Scientist: The target is a Lon N-terminal domain-containing protein from Actinomycetota. Its surface mixes greasy side chains with charged ones, so how does a minibinder cover the first without stranding the second away from water?

The target sequence is MLPLGTVLFPSGVLPLQLFEDRYRRMIVDVLAADRELGIVLILRGSEVGGGDLRYDVGTRSRVLEAREAPDGRWSVVVVGLQRVRVDRWMPDDPYPVADVRPMPDLPGPGIDSASYRSLESRLRRLLAGLTELGDPVEAATFDLADDPALGTLQMGALGPFTSYDRQRLLEADLVVERCGILDGLLDGAQGVVDMRLGLDWDAGGPAAGSSR

The starting binder, 94 residues long, is GDRRRPFFFDIDPDDPDGLVIQLGSPDDYGAQLREVKEAVRDDPELKREVAEVVAENLDMLDRIERREGSDAIKNGISRQKFFLRVLARALDDA

Modelled complex:
Amino acid sequence: MLPLGTVLFPSGVLPLQLFEDRYRRMIVDVLAADRELGIVLILRGSEVGGGDLRYDVGTRSRVLEAREAPDGRWSVVVVGLQRVRVDRWMPDDPYPVADVRPMPDLPGPGIDSASYRSLESRLRRLLAGLTELGDPVEAATFDLADDPALGTLQMGALGPFTSYDRQRLLEADLVVERCGILDGLLDGAQGVVDMRLGLDWDAGGPAAGSSR
Amino acid sequence: GDRRRPFFFDIDPDDPDGLVIQLGSPDDYGAQLREVKEAVRDDPELKREVAEVVAENLDMLDRIERREGSDAIKNGISRQKFFLRVLARALDDA
């Protein structure tokens, strides 16, 4: 397991630069075995428990490509396969290792197509607004999976959310729960974008030009 | 300090995180772009090192994309290539 300051979702692609000795040793071991490693968010700045805290939900990944540079650094590209829950951390030797188990979505009715498409449309609007502000975002031409279980995780990766919010999305056991989290995140992010554009719902600002 | 840390200049040796440019986080990525541009402006060796890492990762992503049949993986690759090309342009402007 590689603790990171970012959240990898299933189907996500993530380039990594591995320069610490322990992680250079990890990638050699991974390539010699099954080319799989776990990605988990680390809780920075926590003083409780006497060190770094790690979240216990992460993503099992597969190495798609790996190259060692002349300076000993490794460039590695991984893809997220499935969510996992950490049952037990082992002592680092020299890199983190854990016992994990698959974390599929719990059974449930899911969400209807209209609600799923509404979330998608709101994300597209949000990304278009960020593009108008000059933020370096991919155009609002992304494609989502037809399956809402995967598609809602992909929305978590695409949106301008914090690592904490992305971790909440990753940890949701039910698709409907994940959608509720997304609903709030999209509203909050859209509100920020609207404020940054210097608009609200009219062109008048505080003076409300037409009324005064 | 560590002018030899291409790409990930905020990685504290005593802090294990901050290894990658985070996709889908425009506020964070924009700030990272500005920091990279400032760091390389007066350090041509660092600029070269970052450009080499960007080129290497673009080549790796291209090779994966050519052999990959999964639409989900191809979409992820295209997104990463987009952000790497934005970084490459920022380096040229620096």

Colleague: Initially, its second and third helices rest on target residues including Val13, Pro15 and Val77, with salt bridges to Glu65 and Arg67. All structures and binding effects here are computed predictions, not laboratory measurements.

Scientist: Each change is made to the best binder so far, the parent. Is it correct that Ile11 to Ser is predicted to outperform the starting design?

Colleague: Correct, and it becomes the parent. Neither residue keeps a steady hold on the target from this loop, so contacts don't explain the gain.

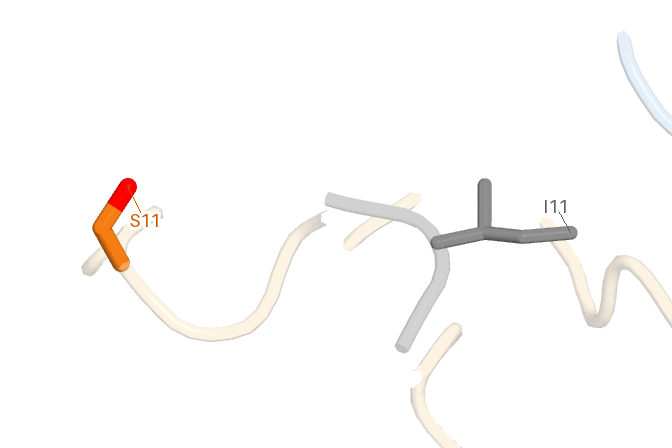
Ile11 to Ser, with no target residue near enough to draw; close-ups show old side chains gray, new ones orange and target residues blue. Dashes in these pictures mark polar contacts in a single prediction; some don't hold up in repeat predictions, and the text doesn't count them.

Scientist: What's the likely effect of Leu23 to Tyr with Ile73 to Gly?

Colleague: A predicted loss in binding. Loop residue 23 meets the target's Pro15 either way, but glycine in the third helix gives up isoleucine's packing on target Val79. Lost nonpolar cover or a floppier helix could be responsible, though neither change is isolated.

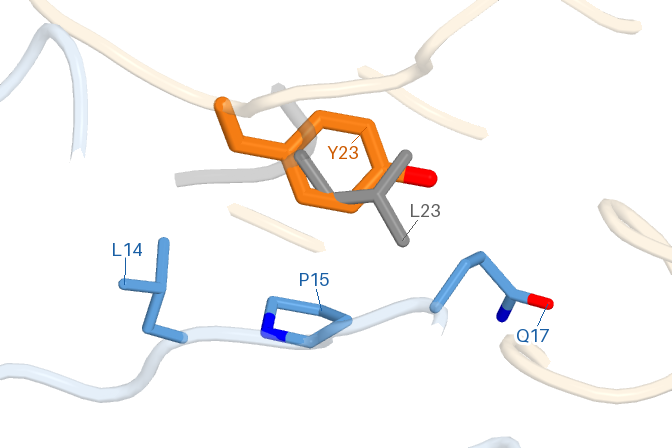
Leu23 to Tyr beside target Leu14, Pro15 and Gln17.

Scientist: True or false: Gly24 to Ala with Glu56 to Arg would outperform the parent.

Colleague: False, a tie is predicted. Loop residue 24 goes from grazing target Leu14 to no steady contact. In the second helix, arginine keeps the hydrogen bond to target Ser75 but loses the salt bridge to target Arg73, which seems dispensable.

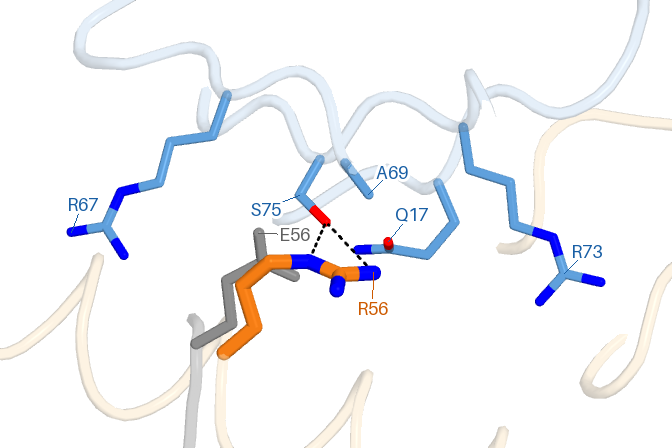
Glu56 to Arg near target Arg67, Arg73 and Ser75.

Scientist: Would Gln80 to Tyr with Phe82 to Arg beat the parent?

Colleague: No, it is predicted to underperform. Both sit in the third helix. Tyrosine packs on target Val13, Leu14 and Pro15, but lacks glutamine's hydrogen bond to the Val13 backbone. Arginine trades phenylalanine's packing on target Val137 and Glu138 for a salt bridge to Glu138. The new contacts apparently don't repay the old.

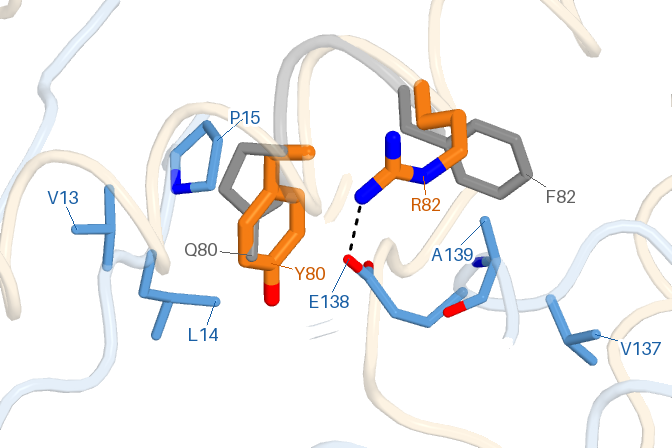
Gln80 to Tyr and Phe82 to Arg with target Val13, Pro15, Val137 and Glu138.

Scientist: What should I expect from Gly30 to Lys with Asn57 to Phe?

Colleague: A predicted gain, so both carry forward. In the first helix, glycine only brushed target Pro136; lysine forms a salt bridge with Asp135, despite the target's nearby Arg196. In the second, asparagine's hydrogen bond to target Gln17 gives way to a ring lying across Pro15, Leu16, Gln17, Ser75 and Val77. Charge pairing, nonpolar burial or both could help.

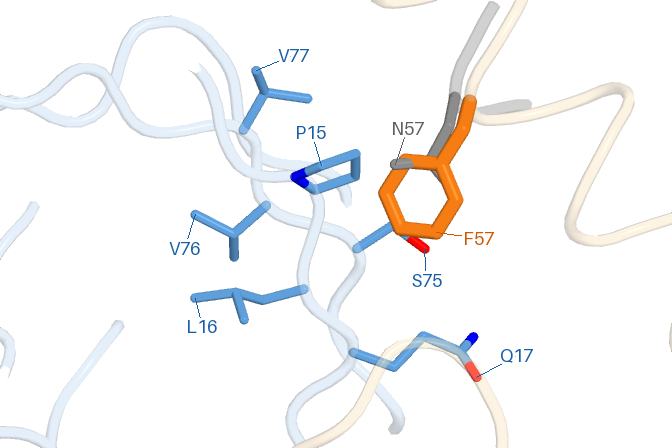
Asn57 to Phe against target Pro15, Gln17 and Val77.

Scientist: True or false: Phe7 to Gln with Asp10 to Met would improve predicted binding.

Colleague: False, the modelled result is level. These loop residues previously made little contact. Now the binder shifts, with glutamine against target Phe19 and methionine among Leu2, Leu4, Phe19 and Tyr23. That greasy setting suits methionine, yet brings no net benefit.

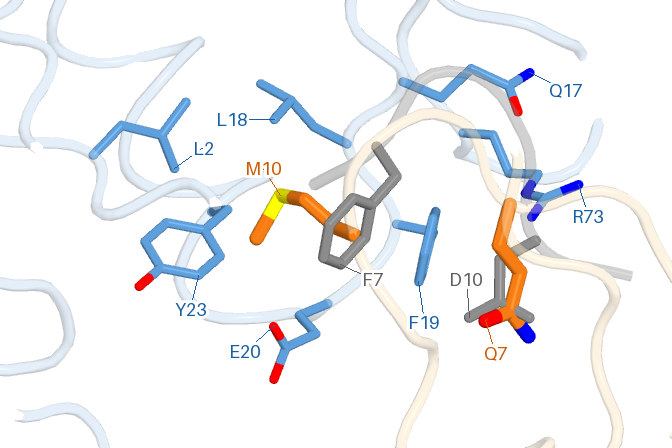
Asp10 to Met and Phe7 to Gln near target Leu2, Phe19 and Tyr23.

Scientist: Is it correct that Arg5 to Trp with Leu23 to Ile outperforms the parent?

Colleague: Incorrect; predicted performance is on par. The pose moves here too. On the first strand, arginine had no steady partner and tryptophan only skims target Val97. Residue 23 leaves target Pro15, but the binder's Ile21 takes over, perhaps compensating.

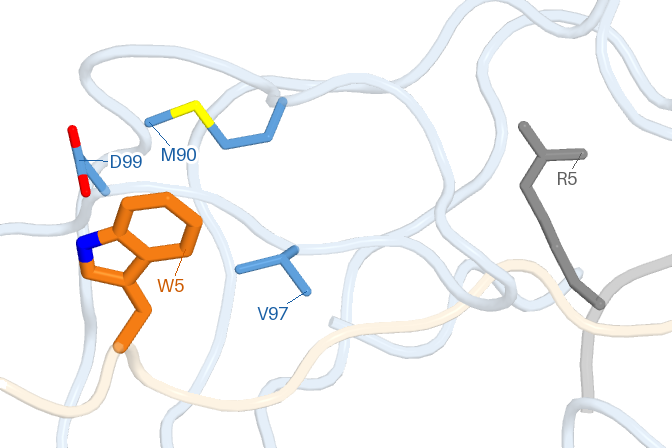
Arg5 to Trp near target Met90, Val97 and Asp99.

Scientist: What's the likely effect of Gly76 to Ser?

Colleague: No real change is predicted. Glycine, in the third helix, hardly reached target Val13; serine packs on Gly12 and Val13 and hydrogen bonds to the latter's backbone. However, binder Gln80 loses its Val13 packing and binder Arg67 its salt bridge to target Glu65, possibly cancelling the benefit.

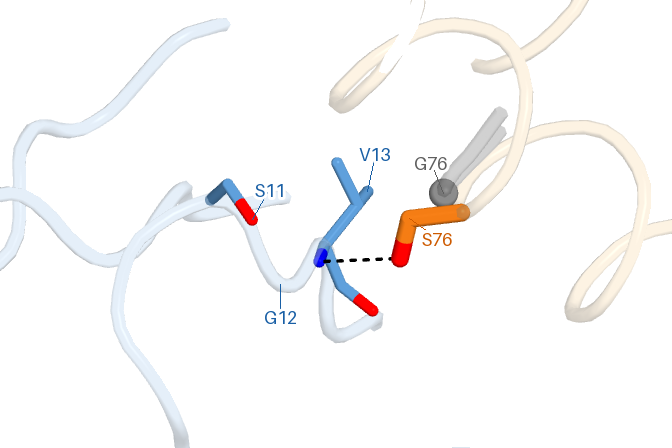
Gly76 to Ser beside target Ser11, Gly12 and Val13.

Scientist: True or false: Asp2 to Pro would beat the parent.

Colleague: False, they are expected to tie. Neither residue, at the start of the first strand, steadily engages the target.

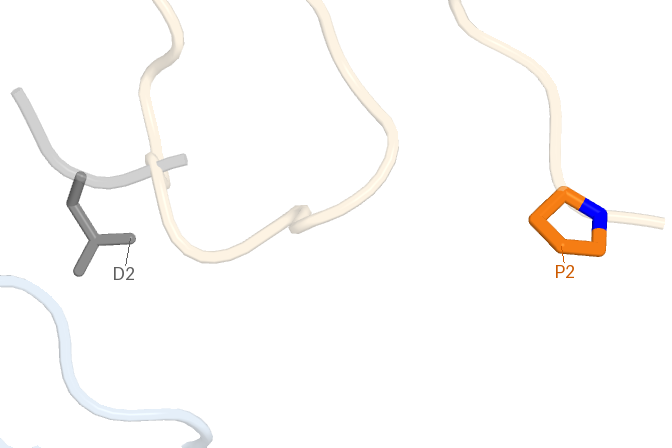
Asp2 to Pro, with no target residue near enough to draw.

Scientist: Would Arg5 to Leu with Ser25 to Asn outperform the parent?

Colleague: Yes, in the prediction, and this is the new parent. Where arginine was unengaged, leucine packs on target Glu36, Leu37, Gly38, Arg60 and Val100, and its backbone hydrogen bonds with Ala98. Binder Arg3 gains salt bridges to target Asp34 and Glu36. In the loop, asparagine keeps serine's backbone bond to target Arg166 and moves its side-chain bond from Arg166 to the Ala157 backbone. Leucine plausibly seats the strand by fitting beside Arg60 without repelling it, but the credit belongs to the pair.

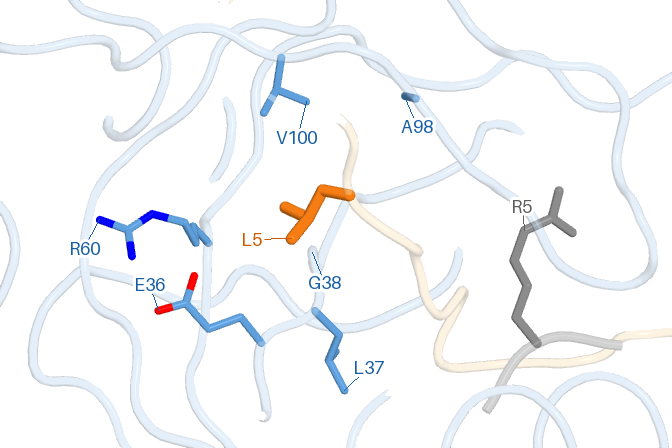
Arg5 to Leu among target Glu36, Leu37, Arg60, Ala98 and Val100.

Scientist: How would Pro13 to Ala with Arg63 to Leu fare?

Colleague: About the same, by the prediction. Alanine just reaches target Arg44 from a previously free loop position. Leucine, in the second helix, swaps a salt bridge with target Glu65 for packing, but also removes a positive charge near target Arg67. Those effects may balance.

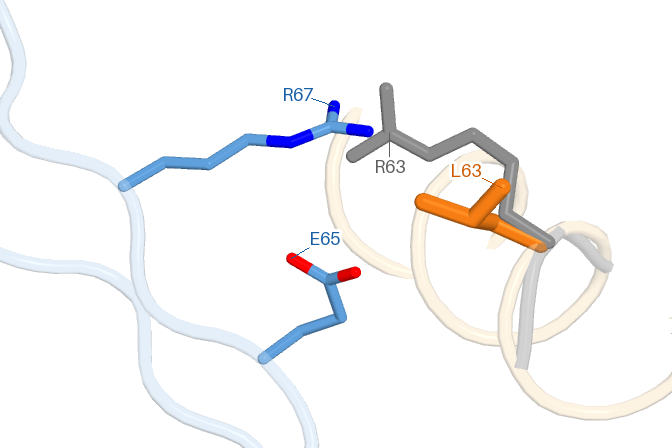
Arg63 to Leu beside target Glu65 and Arg67.

Scientist: True or false: Asp10 to Phe with Pro13 to Leu is predicted to bind better.

Colleague: False, the prediction is a draw. Phenylalanine replaces aspartate's hydrogen bond to target Thr6 with packing, and adds backbone bonds with Val40 and Ile42; leucine merely grazes Arg44. Meanwhile, binder Leu23 loses its bond to Thr6 and binder Asn25 its packing on Arg166, suggesting an even trade.

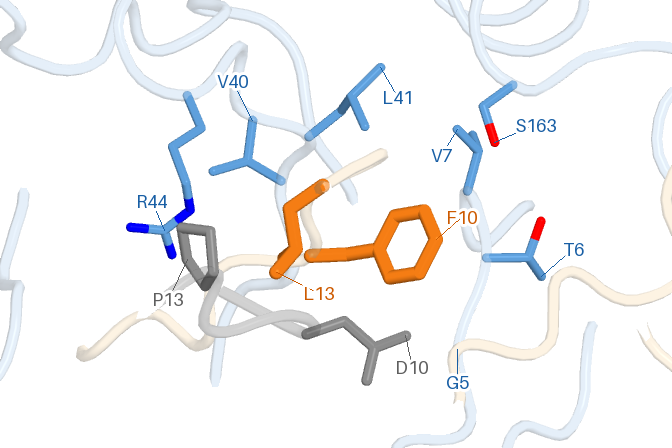
Asp10 to Phe and Pro13 to Leu near target Thr6, Val40 and Arg44.

Scientist: Is it correct that Ile73 to Val outperforms the parent?

Colleague: Incorrect; they are modelled as on par. Unlike the earlier glycine, valine still packs on target Val79, so a smaller branched side chain appears sufficient.

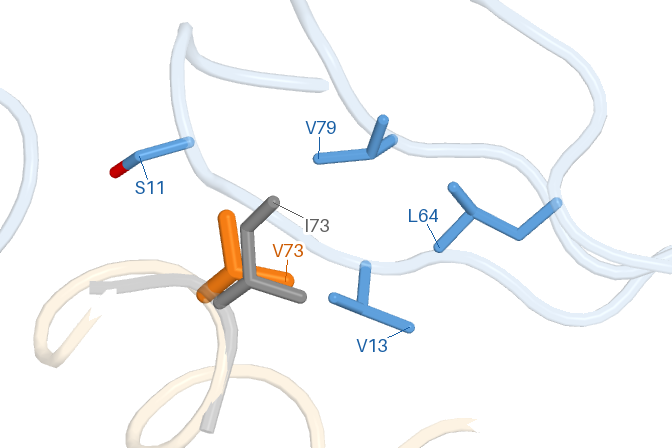
Ile73 to Val near target Val13, Leu64 and Val79.

Scientist: What's the likely effect of Arg34 to Ala with Phe57 to Ile?

Colleague: Little difference is expected. Residue 34, in the first helix, has no steady target contact either way. Isoleucine keeps target Pro15 but lets go of Gln17, Ser75 and Val77, so the ring's wider reach seems unnecessary in this design.

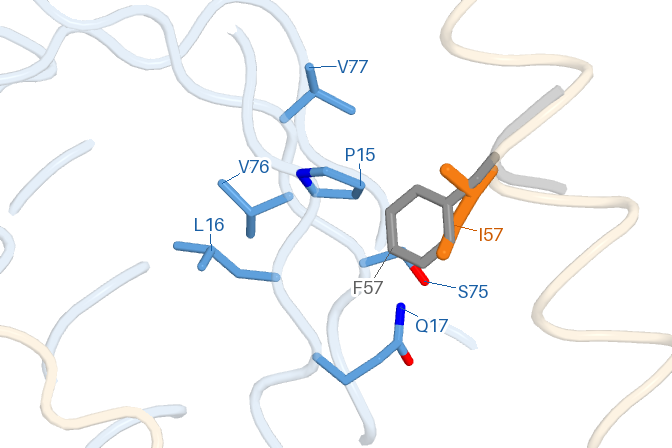
Phe57 to Ile near target Pro15, Gln17 and Val77.

Scientist: True or false: Asp28 to Tyr would outperform the parent.

Colleague: False, a tie is expected. Aspartate had no steady partner in this loop, and tyrosine only brushes target Thr162. Elsewhere, binder Asp12 gains packing while Leu5 and Phe8 lose some.

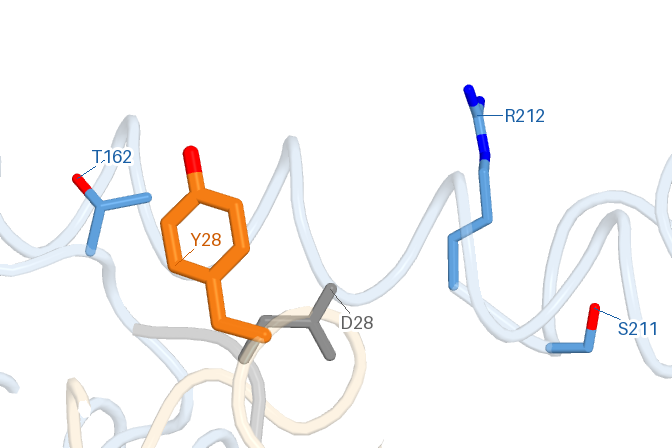
Asp28 to Tyr near target Thr162, Ser211 and Arg212.

Scientist: Would Arg3 to Ile beat the parent?

Colleague: No, predicted binding is similar. The salt bridges to target Asp34 and Glu36 go, as does the like charge near Arg60. Isoleucine keeps the strand's backbone bond and packing with target Val100, and adds Pro102. Charge therefore looks optional here.

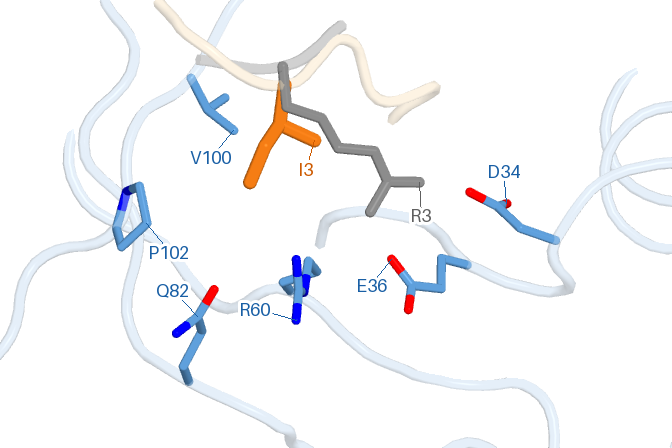
Arg3 to Ile near target Asp34, Glu36, Arg60 and Val100.

Scientist: What's the likely effect of Phe8 to Met with Asn25 to Val?

Colleague: Binding is predicted to weaken, so the parent stays. Methionine retains phenylalanine's contacts with target Leu16, Leu18, Tyr23 and Met26 but misses Ile39. Valine lacks asparagine's hydrogen bonds to target Ala157 and Arg166, and binder Leu5 loses part of its packing. Either loop change could be loosening this region.

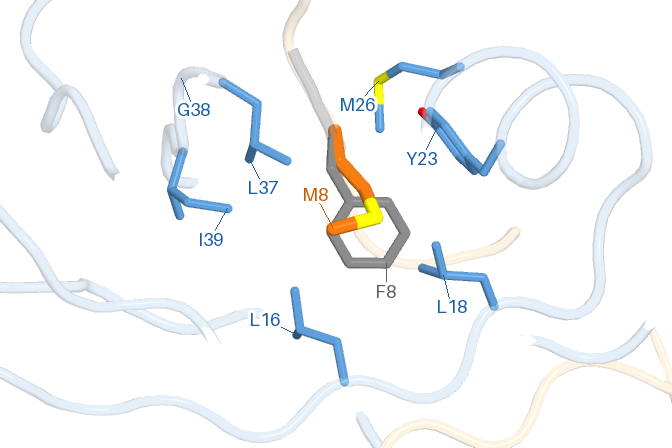
Phe8 to Met among target Leu16, Leu18, Tyr23, Met26 and Ile39.

Scientist: Which design is best overall?

Colleague: The one combining Ile11 to Ser, Gly30 to Lys, Asn57 to Phe, Arg5 to Leu and Ser25 to Asn. It is predicted to bind far better than the start, with a confidently modelled interface.

Its sequence is GDRRLPFFFDSDPDDPDGLVIQLGNPDDYKAQLREVKEAVRDDPELKREVAEVVAEFLDMLDRIERREGSDAIKNGISRQKFFLRVLARALDDA

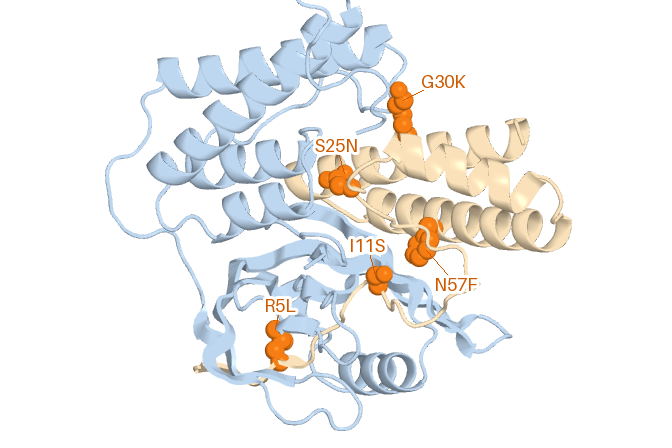
The final complex, with the target pale blue, the binder pale orange and side chains that differ from the start as orange spheres.

Scientist: So what does this target want from a binder?

Colleague: The predictions favor an extended segment, binder residues 3 to 9, making backbone bonds with target Gly38, Pro96, Ala98 and Val100 and supplying nonpolar side chains at 5 through 9. They also favor hydrophobic helix residues at 57, 60, 64, 73 and 77 over the target's Val13, Pro15, Val77 and Val79, and Phe82 against Val137. Polar groups fit where partners wait: binder Asn25 at Ala157 and Arg166, Lys30 at Asp135, and Gln80 at the Val13 backbone.

The combinations to avoid strip packing together with hydrogen bonds, as at binder positions 8 and 25 or 80 and 82, or put glycine at 73 alongside tyrosine at 23. Paired changes leave individual contributions uncertain, and extra contacts alone often bring no predicted gain.